A histidine on a loop of the target, a DUF5615 domain-containing protein, stood out at the site considered here. Its ring can donate or accept hydrogen bonds and offers a flat face for packing. The binder was a nanobody. All structures and effects described below are predictions from a structural model, plausible but not verified by measurement.

Target sequence: MKPRFLLDENVSLNVQTQLKRLGNEIVVLAVGDPDAPSKGTQDPEILLWLEANDFILVTENRRTMPDHLTRHYEEGHFVPGILWIRPRTSLGRIVETLFQLWLSSEHEQFLHRNEFIP

Starting nanobody: QVQLQESGGGLVQPGGSLRLSCAASGFTFSKYEMSWVRQAPGEGREWVSSIMPIRNKTFYAKSVKGRFTIARDNVKNTLYLLMDSLKSDDTAVYYCAKVVRRVYGPEYSWGQGTQVTVSS

Modelled complex:
């Protein structure tokens, strides 16, 4: 199965648009989309949604998400994967990195890969 | 202290089957993700399969999916790997691992490993 991405609320919607232009079959949702968590959904609820819906999170949120993730794991939960966007990463670099990961990887490979991008 | 003891390795012909076991102690087995990881000669460790504590959800590497089955027995504190349709590429030391997920990646507690050799 190819990777399935959820873009966190603060990630530019242009990332979603550009990924879909590179590959219409790419499954990429953004917080606020009809089939995704609503805008303003709290971090613990995002994490439960990722687990239940089998999505890899793409996020810039290194302020609050780490503590919530720690508690999520302590409660016996998991996430399919998290990709942390490094500060000052351009939109073009984010899009290219996600596209290369999608081309080269299977979804299940992210189970053990909480990593920084680019 | 975490103790993991693998057993059930051995020499088997291609197409054969094998069952690995991992006896666990020193932690509440049912509360943790458990994994099998293998290491072939001259190679790094390769993730094989994981089983979650919640609903026993299972995950497999592409190379083993459909051939291997991970299972756990929370009464006996034992992790299993049922290996069918073995190939020479499956030759490796197989490690049982307790997995603790951290923000930026997992932490592993490893067993001693058990050798699986597939040759004709």
């Amino acid at each position: 199965m190819k990777p399935r991405f959820l873009l966190d609320e603060n990630v530019s919607l242009n990332v979603q648009t550009q990924l879909k232009r590179l590959g219409n079959e790419i499954v990429v949702l953004a917080v606020g989309d009809p089939d995704a968590p609503s805008k303003g959904t709290q971090d613990p609820e995002i994490l439960l949604w990722l687990e239940a819906n089998d999505f890899i999170l793409v996020t810039e949120n290194r302020r609050t998400m780490p503590d919530h993730l720690t508690r999520h794991y302590e409660e016996g939960h998991f996430v399919p994967g998290i990709l942390w966007i490094r500060p000052r990463t351009s939109l073009g670099r984010i899009v290219e990195t996600l596209f290369q990961l999608w081309l080269s990887s299977e979804h299940e490979q992210f189970l053990h890969r909480n990593e920084f991008i680019p | 202290q975490v103790q993991l003891q693998e057993s059930g390795g051995g020499l088997v012909q291609p197409g054969g089957s094998l069952r690995l076991s991992c006896a666990a102690s020193g932690f509440t087995f049912s509360k943790y993700e458990m994994s099998w990881v293998r290491q072939a000669p001259g190679e790094g460790r390769e993730w094989v399969s994981s089983i979650m504590p919640i609903r026993n959800k299972t995950f497999y590497a592409k190379s083993v999916k459909g051939r291997f089955t991970i299972a756990r027995d929370n009464v006996k504190n034992t992790l299993y790997l049922l290996m069918d349709s073995l190939k020479s590429d499956d030759t490796a030391v197989y490690y049982c691992a307790k997995v603790v997920r951290r923000v930026y990646g997992p932490e592993y507690s490893w067993g001693q490993g058990t050798q699986v050799t597939v040759s004709s």

Residues are numbered sequentially along each chain, not by an antibody convention. In the starting complex, the target's histidine, His112, lay among binder residues Trp47, Ser50, Pro106 and Tyr108. The nanobody's second binding loop, CDR2, covered target Phe78 and Leu111, while its third, CDR3, reached target Tyr73, Trp84, Asn114 and Phe116. Each round modified the best design so far, called the baseline.

## Round 1: R101Q

Bearing R101Q, the binder was predicted to bind about as strongly as the starting design. Arg101 in CDR3 had rested against target Tyr73 and Leu111 and hydrogen-bonded to the Leu111 backbone. Glutamine kept only the Tyr73 contact, and binder Ser50 and Tyr108 lost their hydrogen bonds to target His112. Arginine's reach and charge appeared dispensable, but the mutation was not kept.

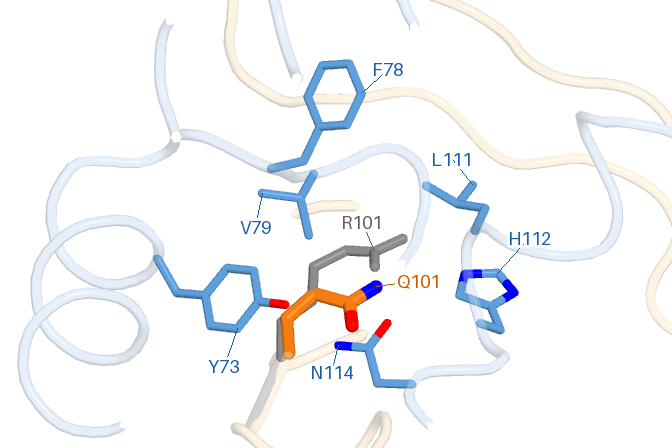
R101Q near target Tyr73 and Leu111, with the old side chain gray, the new one orange and target residues blue. Only one of the repeated predictions is pictured each time, with dashes for its possible hydrogen bonds; the discussion ignores those that don't recur across predictions.

## Round 2: K57S/R101H

K57S/R101H made no appreciable difference to predicted binding, and the baseline stood. Serine at CDR2 position 57 gave up lysine's contact with target Phe78, while His101 retained only target Tyr73. Around target His112, binder Glu33 gained a contact as Ser50 and Tyr108 lost hydrogen bonds. These changes may have been minor or may have offset one another.

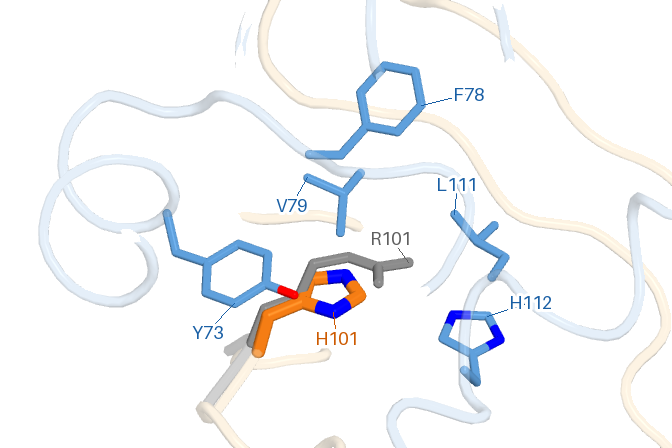
R101H beside target Tyr73, Leu111 and His112.

## Round 3: S50G

The consequence of S50G was weaker predicted binding. Removing this CDR2 side chain removed its hydrogen bond to target His112, and binder Met52 lost contact with target Leu111. A new hydrogen bond from binder Arg101 to His112 apparently did not compensate, so serine stayed.

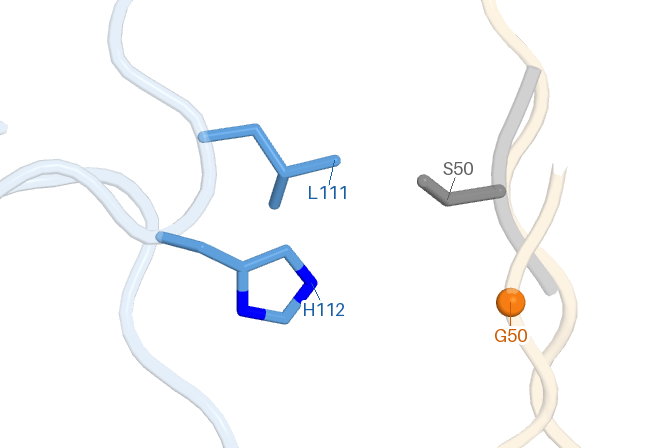
S50G with target Leu111 and His112.

## Round 4: R101H/R102K

R101H/R102K outperformed the baseline in predicted binding and was carried forward. His101 kept only the contact with target Tyr73, and Lys102, like the arginine before it, merely grazed target Tyr73 and Asn114. The rearrangement around target His112 repeated that of round 2, but the backbone of binder Val103 also gained a hydrogen bond to target Trp84. The pair may have seated CDR3 better, although neither mutation could be credited alone.

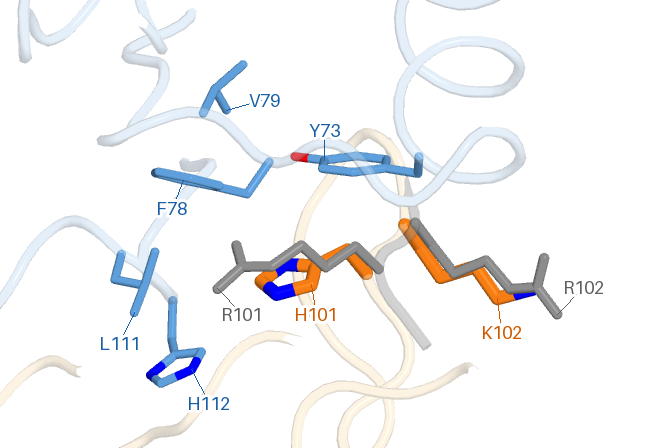
R101H/R102K near target Tyr73, Phe78 and Leu111.

## Round 5: P106A

Against the new baseline, P106A gave stronger predicted binding and was retained. Alanine at this CDR3 position lay against target His112, as proline had. The gains came elsewhere in the loop: Val99 met target His112, His101 reached target Leu111, and the Lys102 backbone hydrogen-bonded to target Asn114. Binder Trp47 lost its His112 contact. Proline's ring restricts the backbone, so removing it plausibly let the loop settle more closely.

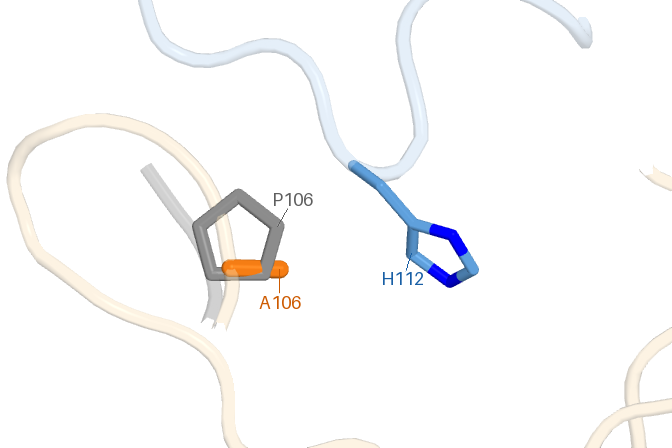
P106A beside target His112.

## Round 6: K57R/V103P

K57R/V103P was introduced, and the computed outcome was essentially no change. Arg57 preserved the contact with target Phe78 and added a salt bridge to target Asp54. In CDR3, Pro103 kept valine's contact with target Pro66 and backbone hydrogen bond to Trp84, and also bonded to Asn114. However, it no longer packed against Trp84, and binder His101 slipped off target Leu111. Neither mutation was adopted.

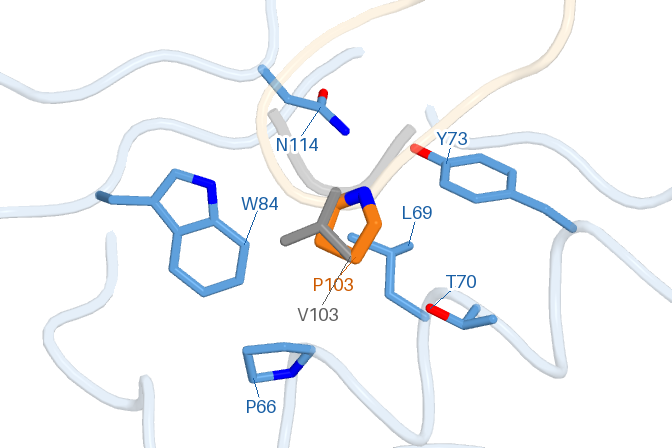
V103P among target Pro66, Trp84 and Asn114.

## Round 7: V100T/V103P

With V100T/V103P, the binder was expected to bind with about the same strength, so the baseline remained. Neither valine nor threonine at CDR3 position 100 engaged the target consistently. Pro103 again exchanged packing against target Trp84 for a backbone hydrogen bond to Asn114, and binder His101 again lost target Leu111. Proline lacks a backbone NH but can accept hydrogen bonds through its carbonyl, which may explain why it was tolerated.

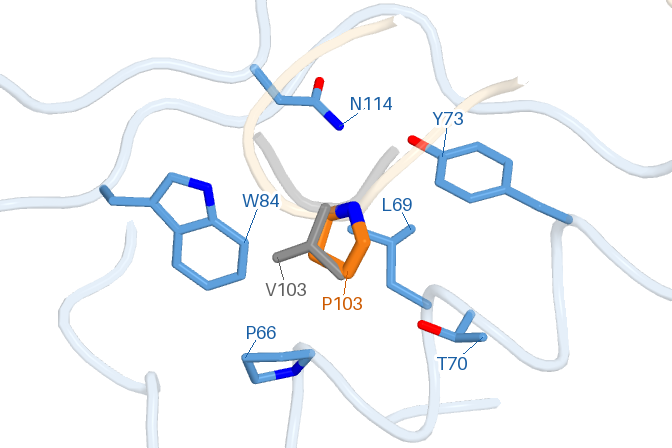
V103P with target Pro66, Tyr73, Trp84 and Asn114.

## Round 8: G105S

G105S made the binder bind worse in the model and was discarded. Gly105 in CDR3 had formed a backbone-to-backbone hydrogen bond with target Asn114, which serine only brushed. Binder Val99 and His101 lost contact with target His112 and Leu111, respectively, although binder Trp47 and His101 now met His112 and Tyr104 reached target Arg62. Glycine's small size and backbone freedom probably allowed the close approach that the hydrogen bond required.

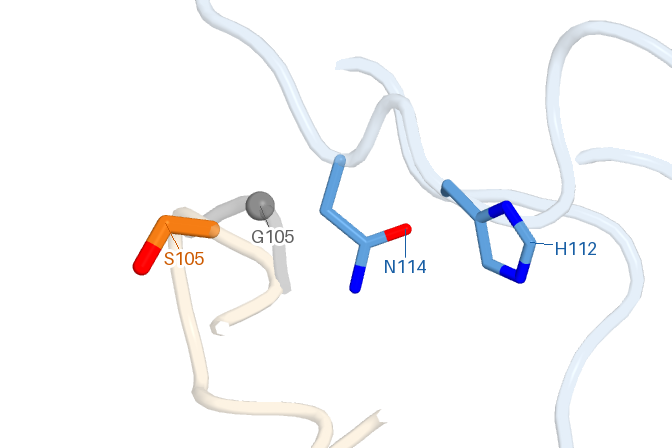
G105S beside target His112 and Asn114.

## Round 9: H101W/V103Q

H101W/V103Q resulted in greatly weakened predicted binding and was rejected. His101 had contacted target Tyr73 and Leu111, and Val103 target Pro66 and Trp84. The mutant could not be placed reliably on the target, leaving its contacts unknown. A bulky indole at 101 or a polar amide on the hydrophobic surface facing 103 could each have contributed.

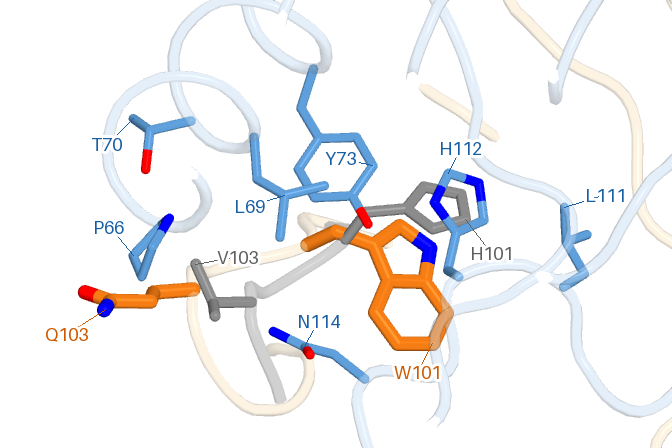
H101W/V103Q with target Pro66, Tyr73 and Leu111.

## Round 10: K57R

K57R alone matched the baseline in predicted binding and was not carried forward. Arginine again lay against target Phe78 and formed a salt bridge with target Asp54. Charged groups must give up favorable interactions with water to pair, which may be why the added bridge brought no clear benefit.

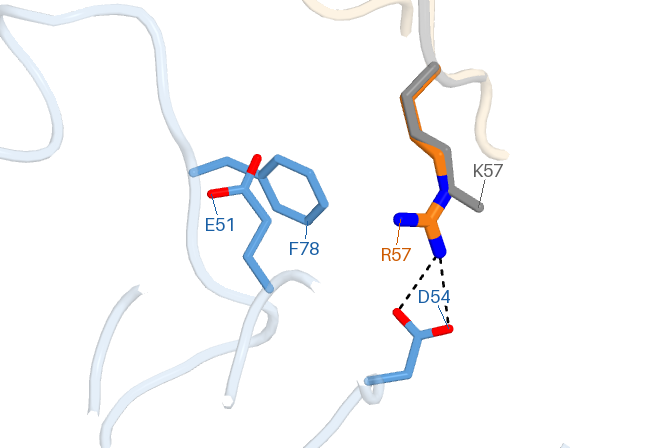
K57R near target Glu51, Asp54 and Phe78.

## Round 11: M52R/R55Y

Compared with the baseline, M52R/R55Y was predicted to bind far more weakly, and both CDR2 mutations were dropped. Met52 had spanned target Phe78 and Leu111, whereas arginine kept only Phe78. Position 55 made no lasting contact before or after. Binder Ile54, Lys57 and His101 lost target His77, Phe78 and Leu111, respectively, while Trp47 gained Leu111 and His101 gained His112. Placing a charge on the hydrophobic patch was the likelier cause, though it was not tested separately.

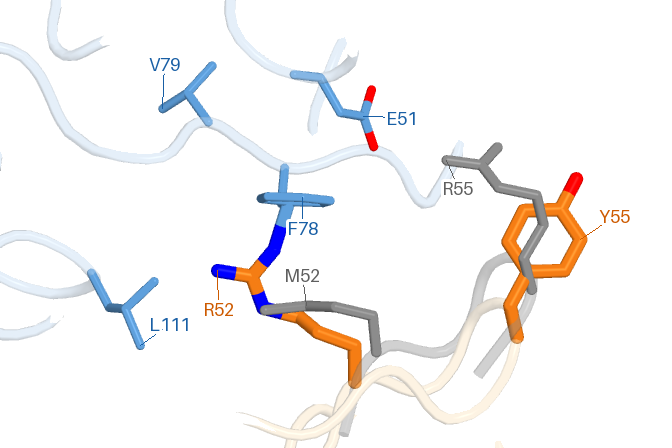
M52R/R55Y with target Phe78, Val79 and Leu111.

## Round 12: S50G

S50G was made again, now on the current baseline, and the predicted outcome was a decline. Here Ser50 only skimmed target Leu111 and His112, and glycine made no stable contact, so the contacts explained little. Since glycine fared worse on both backgrounds, serine may have helped support the binder's own structure. It remained in place.

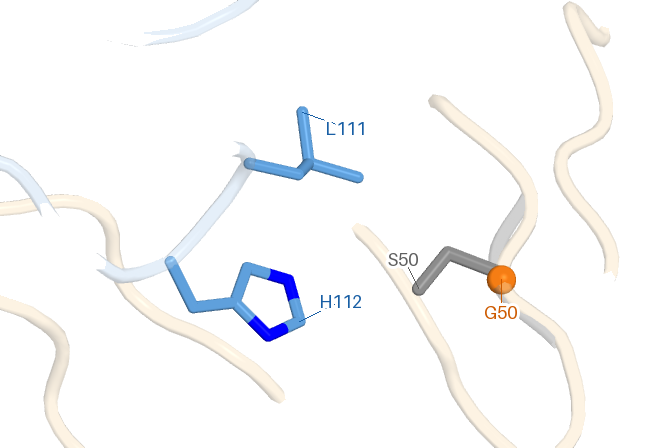
S50G near target Leu111 and His112.

## Round 13: H101I

Carrying H101I, the binder was predicted to bind much less strongly, and histidine was kept. Isoleucine still touched target Tyr73 but exchanged Leu111 for His112, while binder Ala106 lost its own His112 contact. The tolerated arginine, glutamine and histidine are all polar and unbranched at the beta carbon. A nonpolar side chain branching so near the backbone may have disturbed the fit of CDR3.

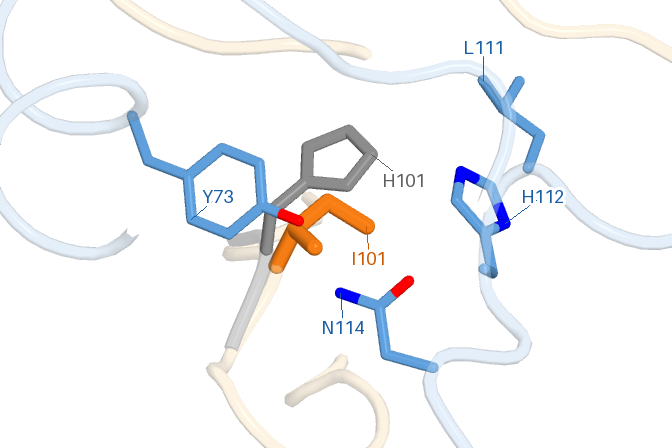
H101I among target Tyr73, Leu111 and His112.

## Round 14: E33A

E33A left modelled binding about the same and was not adopted. Glu33 in CDR1 had both packed against target His112 and hydrogen-bonded to it, and alanine did neither. Binder Tyr108 also let go of His112, and His101 of target Leu111. However, binder Ser35, Ser50 and His101 gained hydrogen bonds to His112, suggesting that neighboring polar groups could stand in for the lost partners.

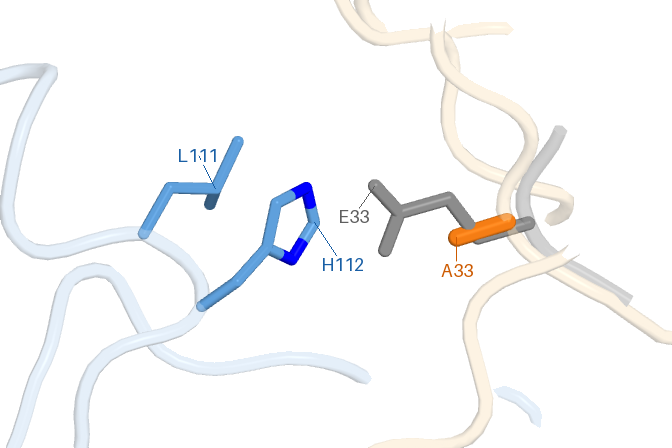
E33A beside target Leu111 and His112.

## Round 15: R55G/Y104D

The consequence of R55G/Y104D was a large loss of predicted binding, and the pair was rejected. Arg55 had no persistent target contact, whereas Tyr104 in CDR3 had lain against target Trp84 and Phe116. No dependable arrangement of the mutant complex emerged. Replacing an aromatic ring with a small charged group probably suited this surface poorly, although glycine might also have loosened CDR2.

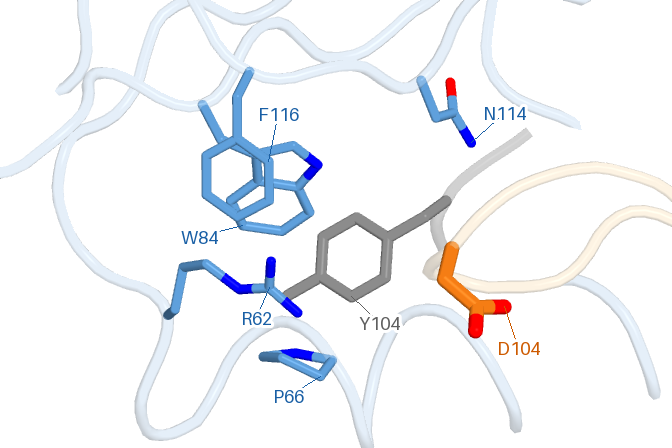
Y104D with target Arg62, Trp84 and Phe116.

## Round 16: K102R/Y108T

K102R/Y108T fell far short of the baseline in predicted binding and was set aside. Arginine at 102 preserved the backbone hydrogen bond to target Asn114. Threonine at CDR3 position 108 lost tyrosine's packing and hydrogen bond with target His112, presumably because it was too short. That was the visible loss, but the pair also reversed part of round 4, so either mutation could have mattered.

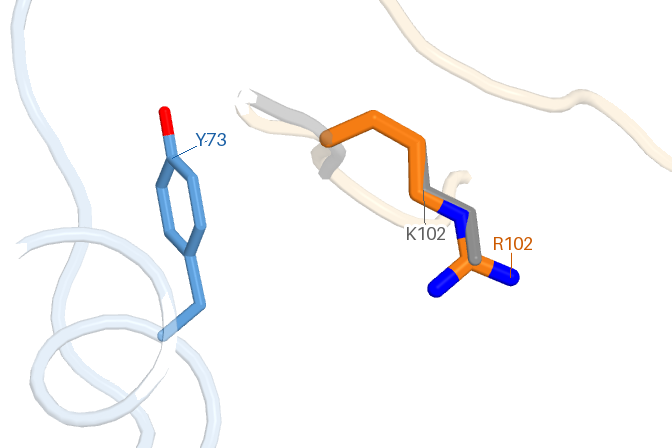
K102R beside target Tyr73.

## Round 17: H101Y/G105Y

Relative to the baseline, H101Y/G105Y gave far weaker computed binding and was not kept. Tyr101 retained target Tyr73, traded packing on Leu111 for a hydrogen bond to its backbone, and both touched and hydrogen-bonded to His112. Binder Trp47 also regained His112. Yet Tyr105 lost glycine's backbone hydrogen bond to target Asn114, and binder Val103 lost its bond to target Trp84. As in round 8, new side-chain contacts seemed unable to offset a poorer backbone fit.

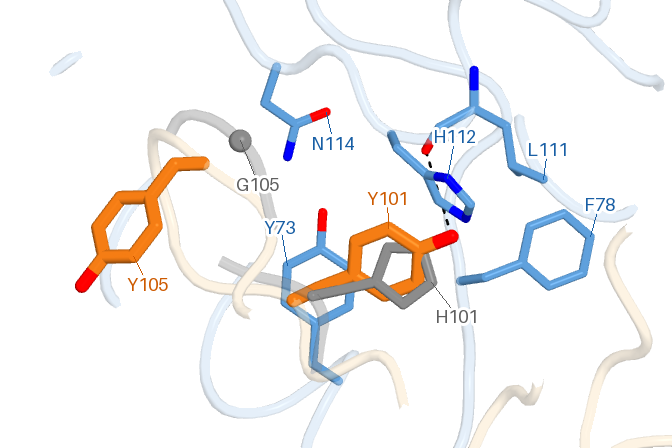
H101Y/G105Y among target Tyr73, Leu111, His112 and Asn114.

## Round 18: R55Q/Y108I

R55Q/Y108I was introduced, and predicted binding declined steeply, leaving the baseline unchanged. Position 55 still had no regular partner on the target. Isoleucine at 108 lost tyrosine's interactions with target His112, and binder Val99 and Ala106 parted from that residue too. Together with round 16, this suggested that Tyr108 helped organize the pocket around His112, though it was never mutated alone.

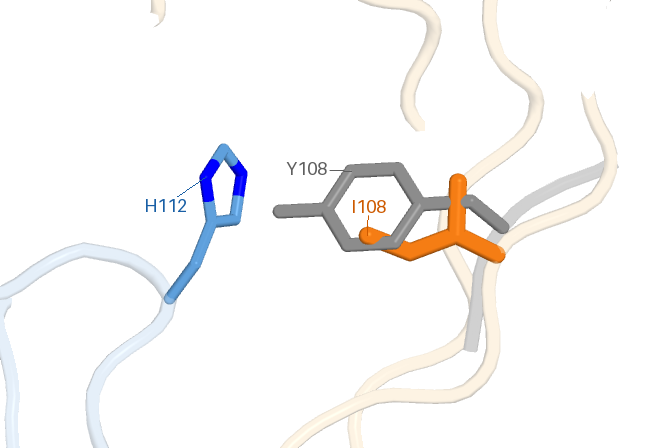
Y108I beside target His112.

## The final design and its interface

The best design was the baseline established in round 5, carrying R101H/R102K/P106A. It was predicted to bind far better than the starting nanobody, and its interface was modelled with confidence.

Final nanobody: QVQLQESGGGLVQPGGSLRLSCAASGFTFSKYEMSWVRQAPGEGREWVSSIMPIRNKTFYAKSVKGRFTIARDNVKNTLYLLMDSLKSDDTAVYYCAKVVHKVYGAEYSWGQGTQVTVSS

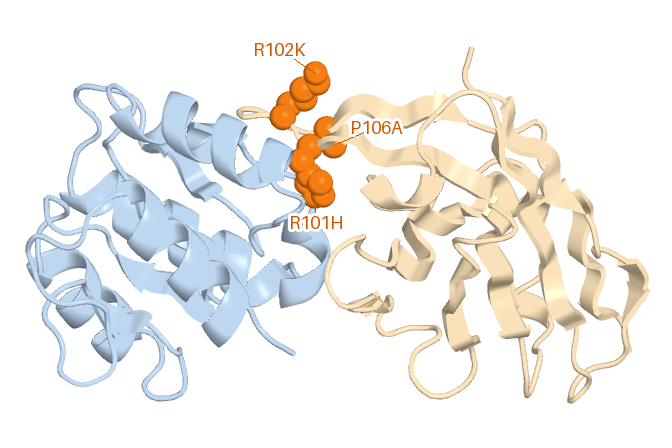
The final complex, with the target pale blue, the binder pale orange and the R101H/R102K/P106A side chains as orange spheres.

The predictions favored a binder that enclosed target His112 with polar and packing groups, supplied here by Glu33, Val99, Ala106 and Tyr108. Glu33 was replaceable, but alanine was preferred to proline at 106, and serine to glycine at nearby position 50. They also favored CDR3 backbone hydrogen bonds to target Trp84 and Asn114, with glycine at binder position 105, valine or proline at 103, and His101 paired with Lys102.

Hydrophobic surfaces carried much of the remaining interface: binder Met52 and Phe59 covered target Phe78 and Leu111, and the ring of binder Tyr104 met target Trp84 and Phe116. An added salt bridge from binder position 57 offered no predicted advantage. The clearest changes to avoid were isoleucine at 101, glycine at 50 and a side chain at 105. On the less direct evidence of paired mutations, the predictions also disfavored large aromatics at 101, charge at 52 or 104, and short branched residues in place of Tyr108.